# Designing a minibinder for a RinA family transcriptional activator

The target is a phage transcriptional activator of the RinA family from Acetoanaerobium, possibly a single domain of it.

Target sequence: MKADYYKGTEKILYNYNYLKANLEIKLKELHEIQLDDGVSGINYEGVSTCKTYKISQPVEDIAVLNLEMINSITQNIKKLKSKINSIEMSLSLLSDEEREIIQMKYFDSMNWPQISNKVNMSERHAQRIKNNAINKMKVGLFGIIALEEEVPIIKSM

Starting binder sequence: DDEDEDEEEEEEEEAKKGFNLVKEQMDIRKAIREARKKGDTKELRKLIKELKKVNKKAQKALEKLLQ

Predicted starting complex, target first:
Amino acid sequence: MKADYYKGTEKILYNYNYLKANLEIKLKELHEIQLDDGVSGINYEGVSTCKTYKISQPVEDIAVLNLEMINSITQNIKKLKSKINSIEMSLSLLSDEEREIIQMKYFDSMNWPQISNKVNMSERHAQRIKNNAINKMKVGLFGIIALEEEVPIIKSM
Amino acid sequence: DDEDEDEEEEEEEEAKKGFNLVKEQMDIRKAIREARKKGDTKELRKLIKELKKVNKKAQKALEKLLQ
Repeated sequence: MKADYYKGTEKILYNYNYLKANLEIKLKELHEIQLDDGVSGINYEGVSTCKTYKISQPVEDIAVLNLEMINSITQNIKKLKSKINSIEMSLSLLSDEEREIIQMKYFDSMNWPQISNKVNMSERHAQRIKNNAINKMKVGLFGIIALEEEVPIIKSM
Repeated sequence: DDEDEDEEEEEEEEAKKGFNLVKEQMDIRKAIREARKKGDTKELRKLIKELKKVNKKAQKALEKLLQ
């Protein structure tokens, strides 16, 4: 019942621009943290007393936080790139006509009257092309399991 | 279709929440840079704690987006 791969594909497509925006922002964040490394270079090389330890604790906390953030951002970049690549590979399964309609509907946020006018098709015909595209993409995104239905519902009447 | 429109609005609201969190992260990091320049250790501790909270929220929002 919960395996609605059509709806899952639509959600992924609506999120595509946000995934790309998040990737760009994560790359920028990583760059900025790496620039901060030069400021976190408070010198511990001089062996010092307890007074130096008290002063250095907040700087050490910043260094640990930066390392944790770099690791987290790097993993998030990998996940974002992998998800974006999966979407783009699934788009490659589509005809040029199908891909154009998916772009307009999900990536450009056009409504059906706008799409119909731009491609010179009825709204119903454009929606049929969209449905065919989603059914192809769900297999690319989720694999052949997306073709299977759940166990048939036993009629309880 | 009315069902499609409702789902679009819900997903846009979730994405806006994630975007706002990333903006907040960037603002806090800017404040940390300023506090480091001033040597304001008290402000640094406050900002580090705040950034950790926002990082957790931002990570949850991103994980929903990656589903």

All structures and outcomes described here are computed, and none has been measured in an experiment.

1. The first candidate changes leucine 44 to isoleucine and leucine 66 to arginine, both in the binder's second helix. Leu44 rests against target Ile62, while Leu66 lies against target Lys79, Leu80 and Lys83. The pair is strongly disfavored by the calculation, which yields no reliable complex. Arginine may be repelled by those lysines, though the change at 44 could also contribute.

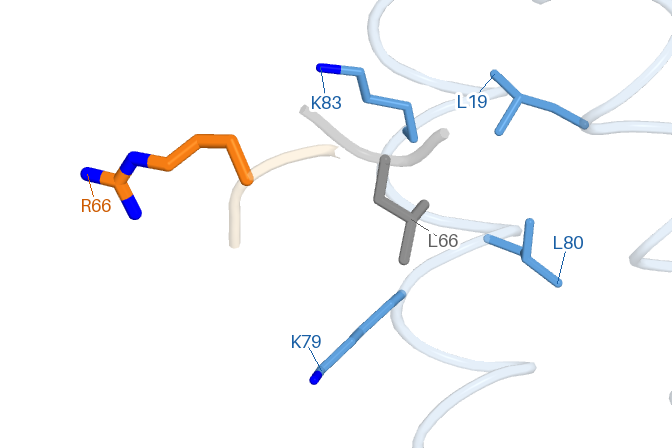
Leucine 66 to arginine, overlaid on the earlier pose near target Lys79, Leu80 and Lys83, with the old side chain gray, the new one orange and target residues blue. Only one of the repeated predictions is pictured each time, with dashes for its possible hydrogen bonds; a bond that most other predictions lack is treated as absent in the text.

2. Next come isoleucine 48 to lysine and leucine 62 to phenylalanine. On the target, Ile48 touches Ile62, and Leu62 touches Asn76 and Leu80. This candidate underperforms in silico and cannot be placed with confidence. A charge in a nonpolar contact and an oversized ring are both plausible causes.

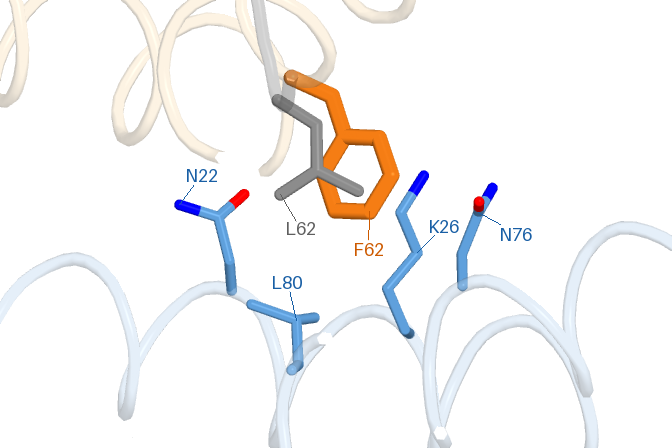
Leucine 62 to phenylalanine, with target Asn22, Lys26, Asn76 and Leu80.

3. Arginine 45 to leucine replaces a second-helix residue that only grazes target Pro58. The mutation is predicted to impair binding, and the docking becomes uncertain. So light a contact does not explain the loss, although the arginine's charge may matter near target Asp61.

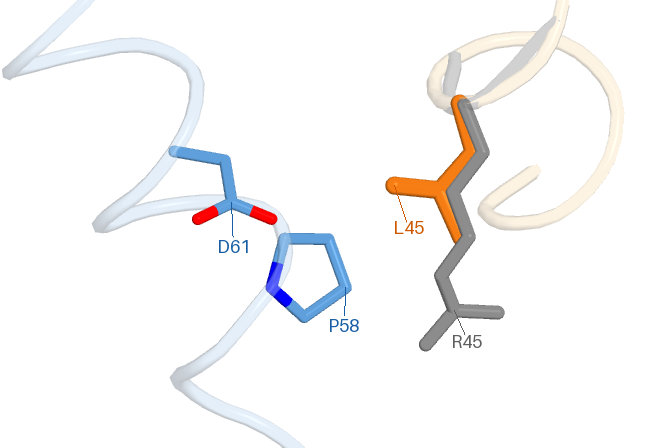
Arginine 45 to leucine, overlaid on the earlier pose beside target Pro58 and Asp61.

4. Lysine 52 to serine shortens a side chain that lies against target Leu65. The modelled interface deteriorates, with no dependable pose. Serine probably offers too little nonpolar surface to stand in for the lysine's hydrocarbon stem.

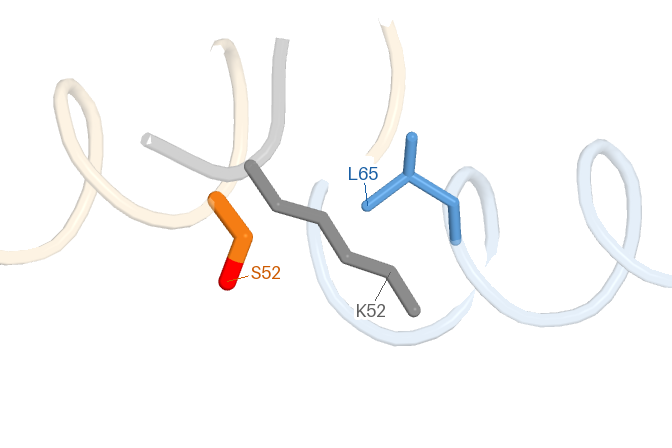
Lysine 52 to serine, beside target Leu65.

5. Lysine 52 to valine alters the same contact with target Leu65. The calculation sees little difference, and Lys52 stays. Valine only brushes the leucine, yet is tolerated where serine is not, which suggests that some nonpolar bulk matters more here than a positive charge.

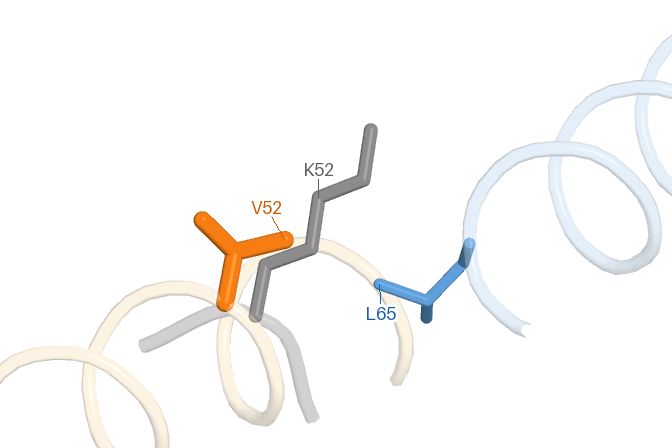
Lysine 52 to valine, beside target Leu65.

6. This candidate pairs leucine 51 to serine with glutamine 59 to lysine. Leu51 also meets target Leu65, and Gln59 hydrogen-bonds to target Asn76. Together the mutations are expected to hurt, and no trustworthy arrangement emerges. Lost hydrophobic packing, a disturbed hydrogen bond or both could be responsible.

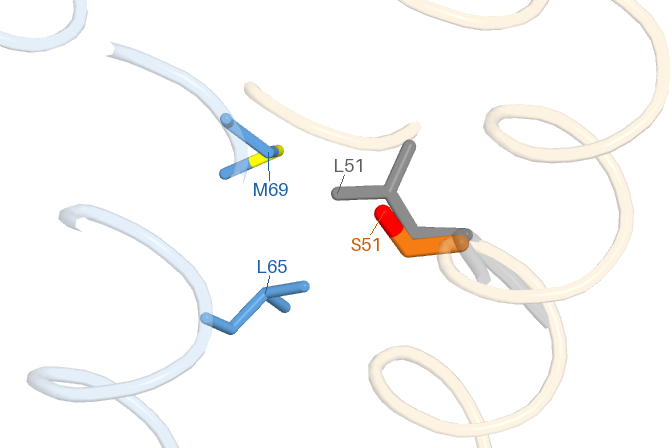
Leucine 51 to serine, overlaid on the earlier pose near target Leu65 and Met69.

7. Glutamate 7 to tyrosine, in the first helix, comes with glutamine 67 to alanine at the binder's tail. Glu7 forms a salt bridge with target Lys7, and Gln67 makes a backbone hydrogen bond to target Lys83. Predicted binding is essentially unchanged, so the starting sequence remains the working design. Ala67 keeps the backbone bond, and Tyr7 settles against target Tyr14. The binder's Glu8 exchanges its polar links to target Tyr14 and Lys105 for one to Ser109, so gains and losses may cancel.

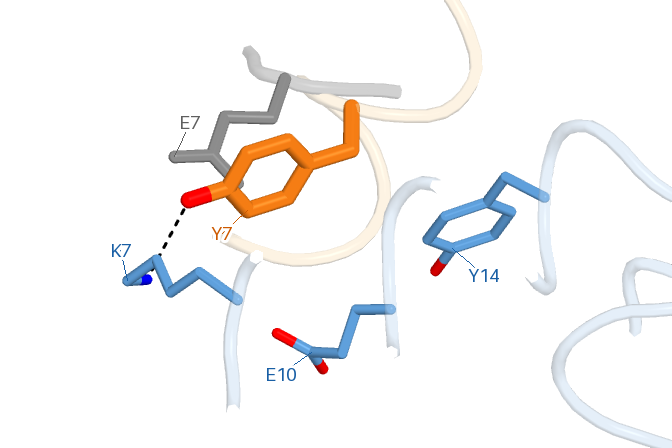
Glutamate 7 to tyrosine, with target Lys7, Glu10 and Tyr14.

8. Arginine 33 to glycine is combined with threonine 41 to isoleucine. Arg33, in the first helix, pairs with target Glu32 and touches Asp36, while Thr41, early in the second, sits on target Pro58. The calculation disfavors this candidate and leaves its placement unresolved. Glycine cannot make the salt bridge and tends to loosen helices, but its effect is not separated from that of isoleucine.

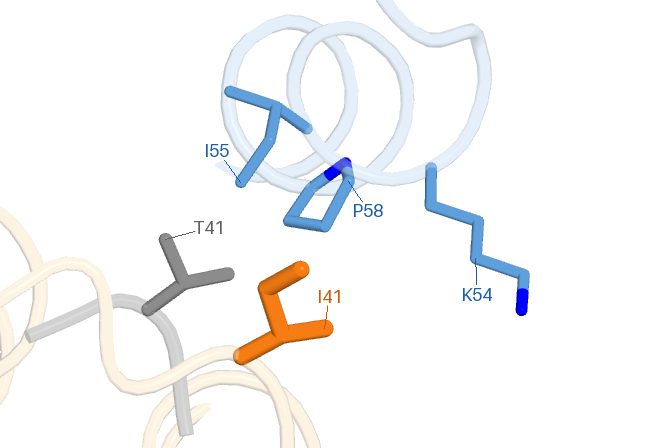
Threonine 41 to isoleucine, with target Lys54, Ile55 and Pro58.

9. Here the mutations are valine 22 to glutamate and threonine 41 to methionine. Val22 contacts target Ile25 from the first helix, and Thr41 contacts target Pro58. The candidate outperforms in silico and becomes the working design. Glu22 still touches Ile25, while Met41 reaches across both Pro58 and Val59 of the target. The binder's Arg29 also gains a salt bridge to target Glu29. Wider nonpolar coverage and better charge pairing may both help, and neither mutation can take sole credit.

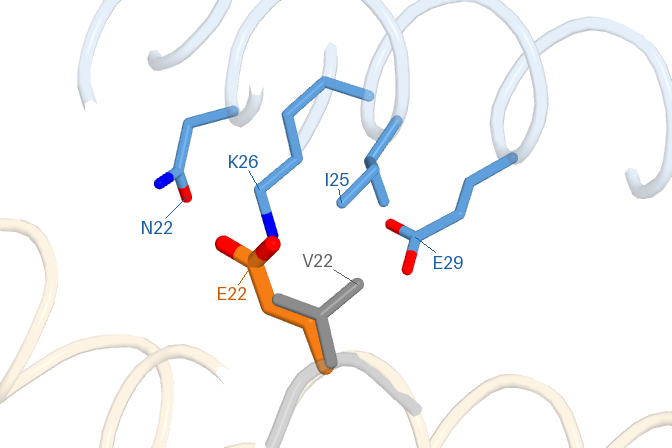
Valine 22 to glutamate, with target Asn22, Ile25, Lys26 and Glu29.

10. Glutamate 11 to glutamine removes the charge from a first-helix residue that has no consistent target contact in the working design. The modelled interface improves greatly, and the mutation is carried forward. Gln11 lies against target Lys11, Tyr14 and Asn15 and hydrogen-bonds to the last, while the binder's Glu7 now touches target Tyr14 too. A neutral amide is probably easier to tuck in than a carboxylate, and it can donate hydrogen bonds as well as accept them.

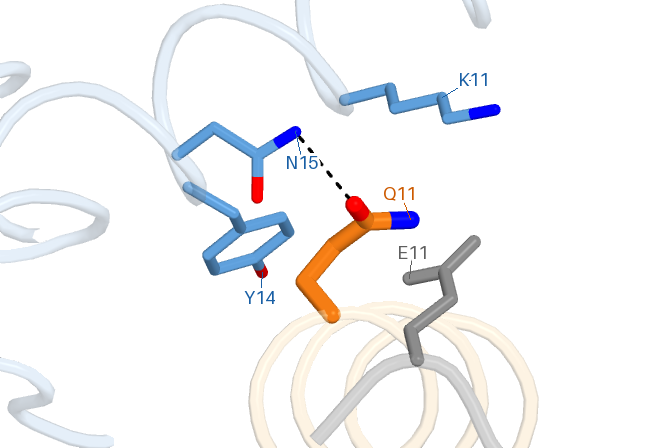
Glutamate 11 to glutamine near target Lys11, Tyr14 and Asn15, with the old binder overlaid on the new pose.

11. Lysine 42 to aspartate reverses a charge in the second helix, at a position with no lasting hold on the target. The result is about even in silico, and Lys42 is retained. Aspartate finds no steady partner either, which probably explains the indifference.

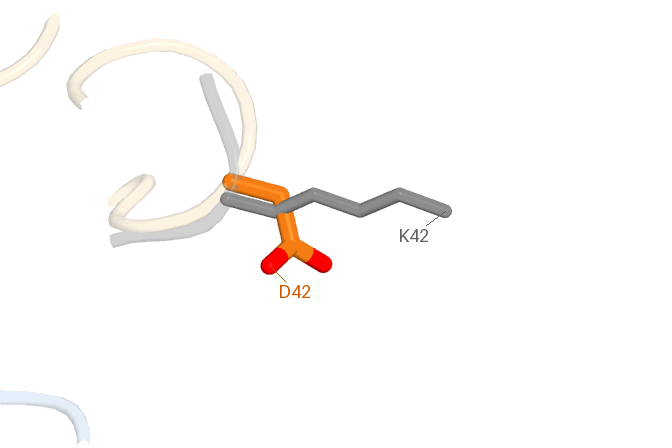
Lysine 42 to aspartate, with no target residue near enough to draw.

12. Arginine 29 to lysine keeps the charge of a residue that bridges to target Glu29 and leans on Ile33. The swap is predicted to impair binding. Lys29 gives up both partners and touches target Met69 instead. Arginine's longer reach and broad guanidinium group seem to matter, beyond charge alone.

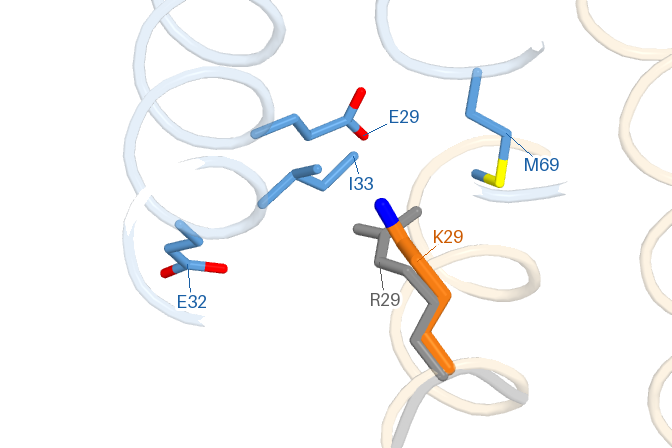
Arginine 29 to lysine, with target Glu29, Glu32, Ile33 and Met69.

13. Phenylalanine 19 to tyrosine accompanies isoleucine 48 to valine. On the target, Phe19 covers Tyr18, Ala21 and Ile25 from the first helix, and Ile48 spans Pro58, Asp61 and Ile62. The modelled interface deteriorates sharply. Tyr19 keeps only Ile25, Val48 keeps only Ile62, and the binder's Gln11 loses its packing against target Tyr14 and Asn15. An added hydroxyl or a missing methyl group could each disturb a close fit.

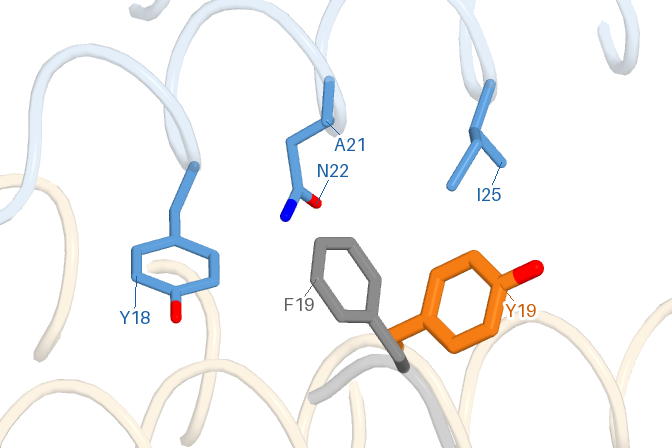
Phenylalanine 19 to tyrosine, with target Tyr18, Ala21, Asn22 and Ile25.

14. Asparagine 55 to histidine puts a ring midway along the second helix, where Asn55 lightly touches target Leu65 and Met69. This candidate underperforms by a wide margin in silico. His55 does pack against Met69, but the binder's distant Asp4, Glu7 and Glu8 lose contacts with target Lys105, Tyr14 and Ser109, respectively. The extra bulk may shift the whole binder, pulling the start of its first helix out of place.

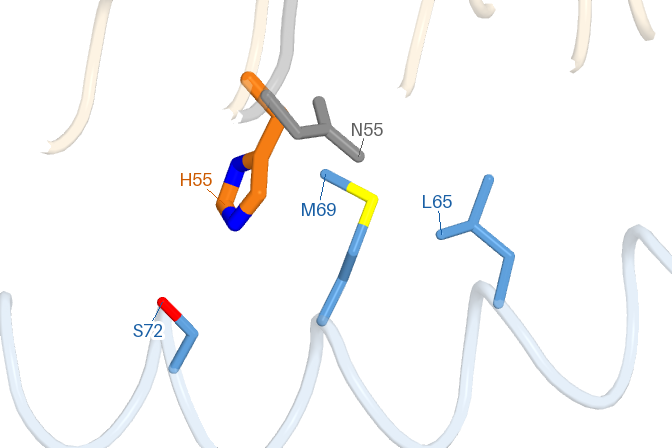
Asparagine 55 to histidine, with target Leu65, Met69 and Ser72.

15. Glutamate 22 to lysine reverses the charge on a residue that touches target Ile25 and pairs with Lys26, but also sits close to the like-charged target Glu29. The mutation is expected to hurt badly. Lys22 keeps Ile25 and bridges to Glu29, while the binder's Arg29 loses that partner and turns to target Asp36. The lysine appears to compete with the arginine while forfeiting the pairing with Lys26.

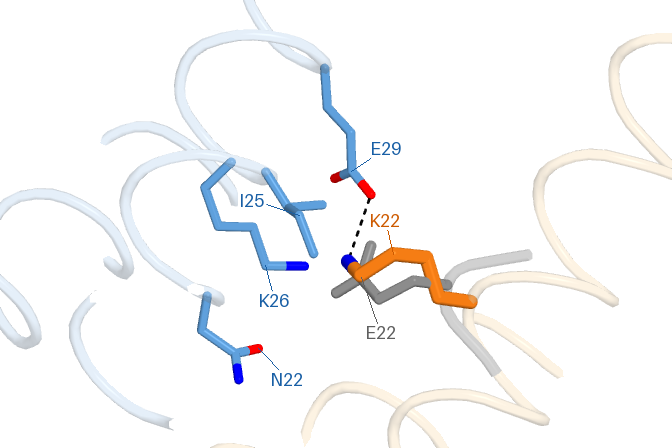
Glutamate 22 to lysine, with target Asn22, Ile25, Lys26 and Glu29.

16. Alanine 15 to glutamine lengthens a first-helix side chain that rests on target Tyr18. The calculation favors it, and it joins the working design. Gln15 keeps Tyr18 and hydrogen-bonds to target Asn15 and the backbone of Tyr14. The binder's Glu22 gains a hydrogen bond to target Asn22, although it and Phe19 both slip off target Ile25. The added polar bonds apparently outweigh the lost packing.

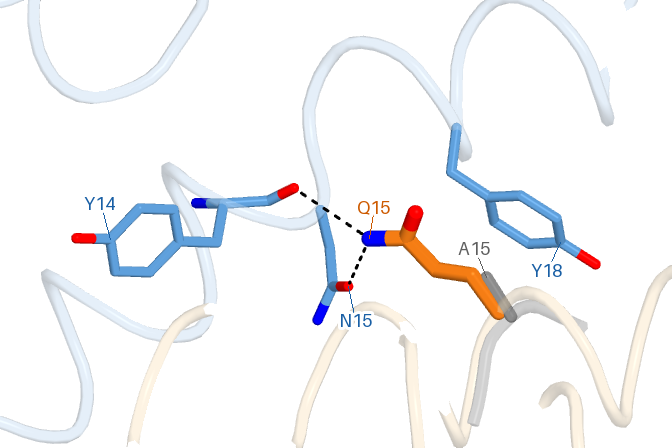
Alanine 15 to glutamine, with target Tyr14, Asn15 and Tyr18.

The best design overall is this last one, carrying Gln11, Gln15, Glu22 and Met41. It far outperforms the starting binder in silico, and its interface is modelled with confidence.

Final binder sequence: DDEDEDEEEEQEEEQKKGFNLEKEQMDIRKAIREARKKGDMKELRKLIKELKKVNKKAQKALEKLLQ

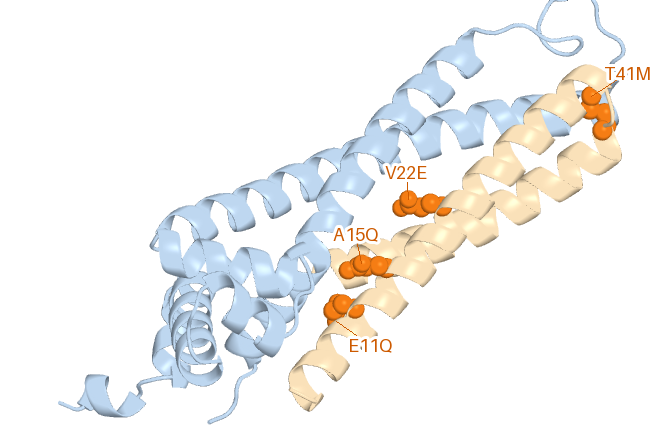
The final complex, with the target pale blue, the binder pale orange and the side chains that differ from the start as orange spheres.

Along the binder's first helix, the predictions favor neutral amides at 11 and 15, where glutamines hydrogen-bond to target Asn15 and lie against Tyr14 and Tyr18. Farther on, they favor matched charges: glutamate at 22 facing target Lys26, and arginine at 29 facing target Glu29 and Glu32, with the binder's Arg33 and Arg36 continuing along that acidic stretch.

Along the second helix, the modelled interface is largely nonpolar. The binder's Met41, Leu44 and Ile48 cover target Ile55, Pro58 and Ile62, its Leu51 and Lys52 meet target Leu65, and its Leu66 lies on target Leu80. Polar support comes from Arg45, bonded to the backbone of target Lys54, and Gln59, bonded to target Ser72 and Asn76.

The calculations argue against lysine at binder positions 22 and 29, leucine at 45, serine at 52 and histidine at 55. They also favor leaving Phe19, Arg33, Leu44, Ile48, Leu51, Gln59, Leu62 and Leu66 alone, though that evidence comes only from paired mutations. A new local contact is not enough if it unsettles those elsewhere.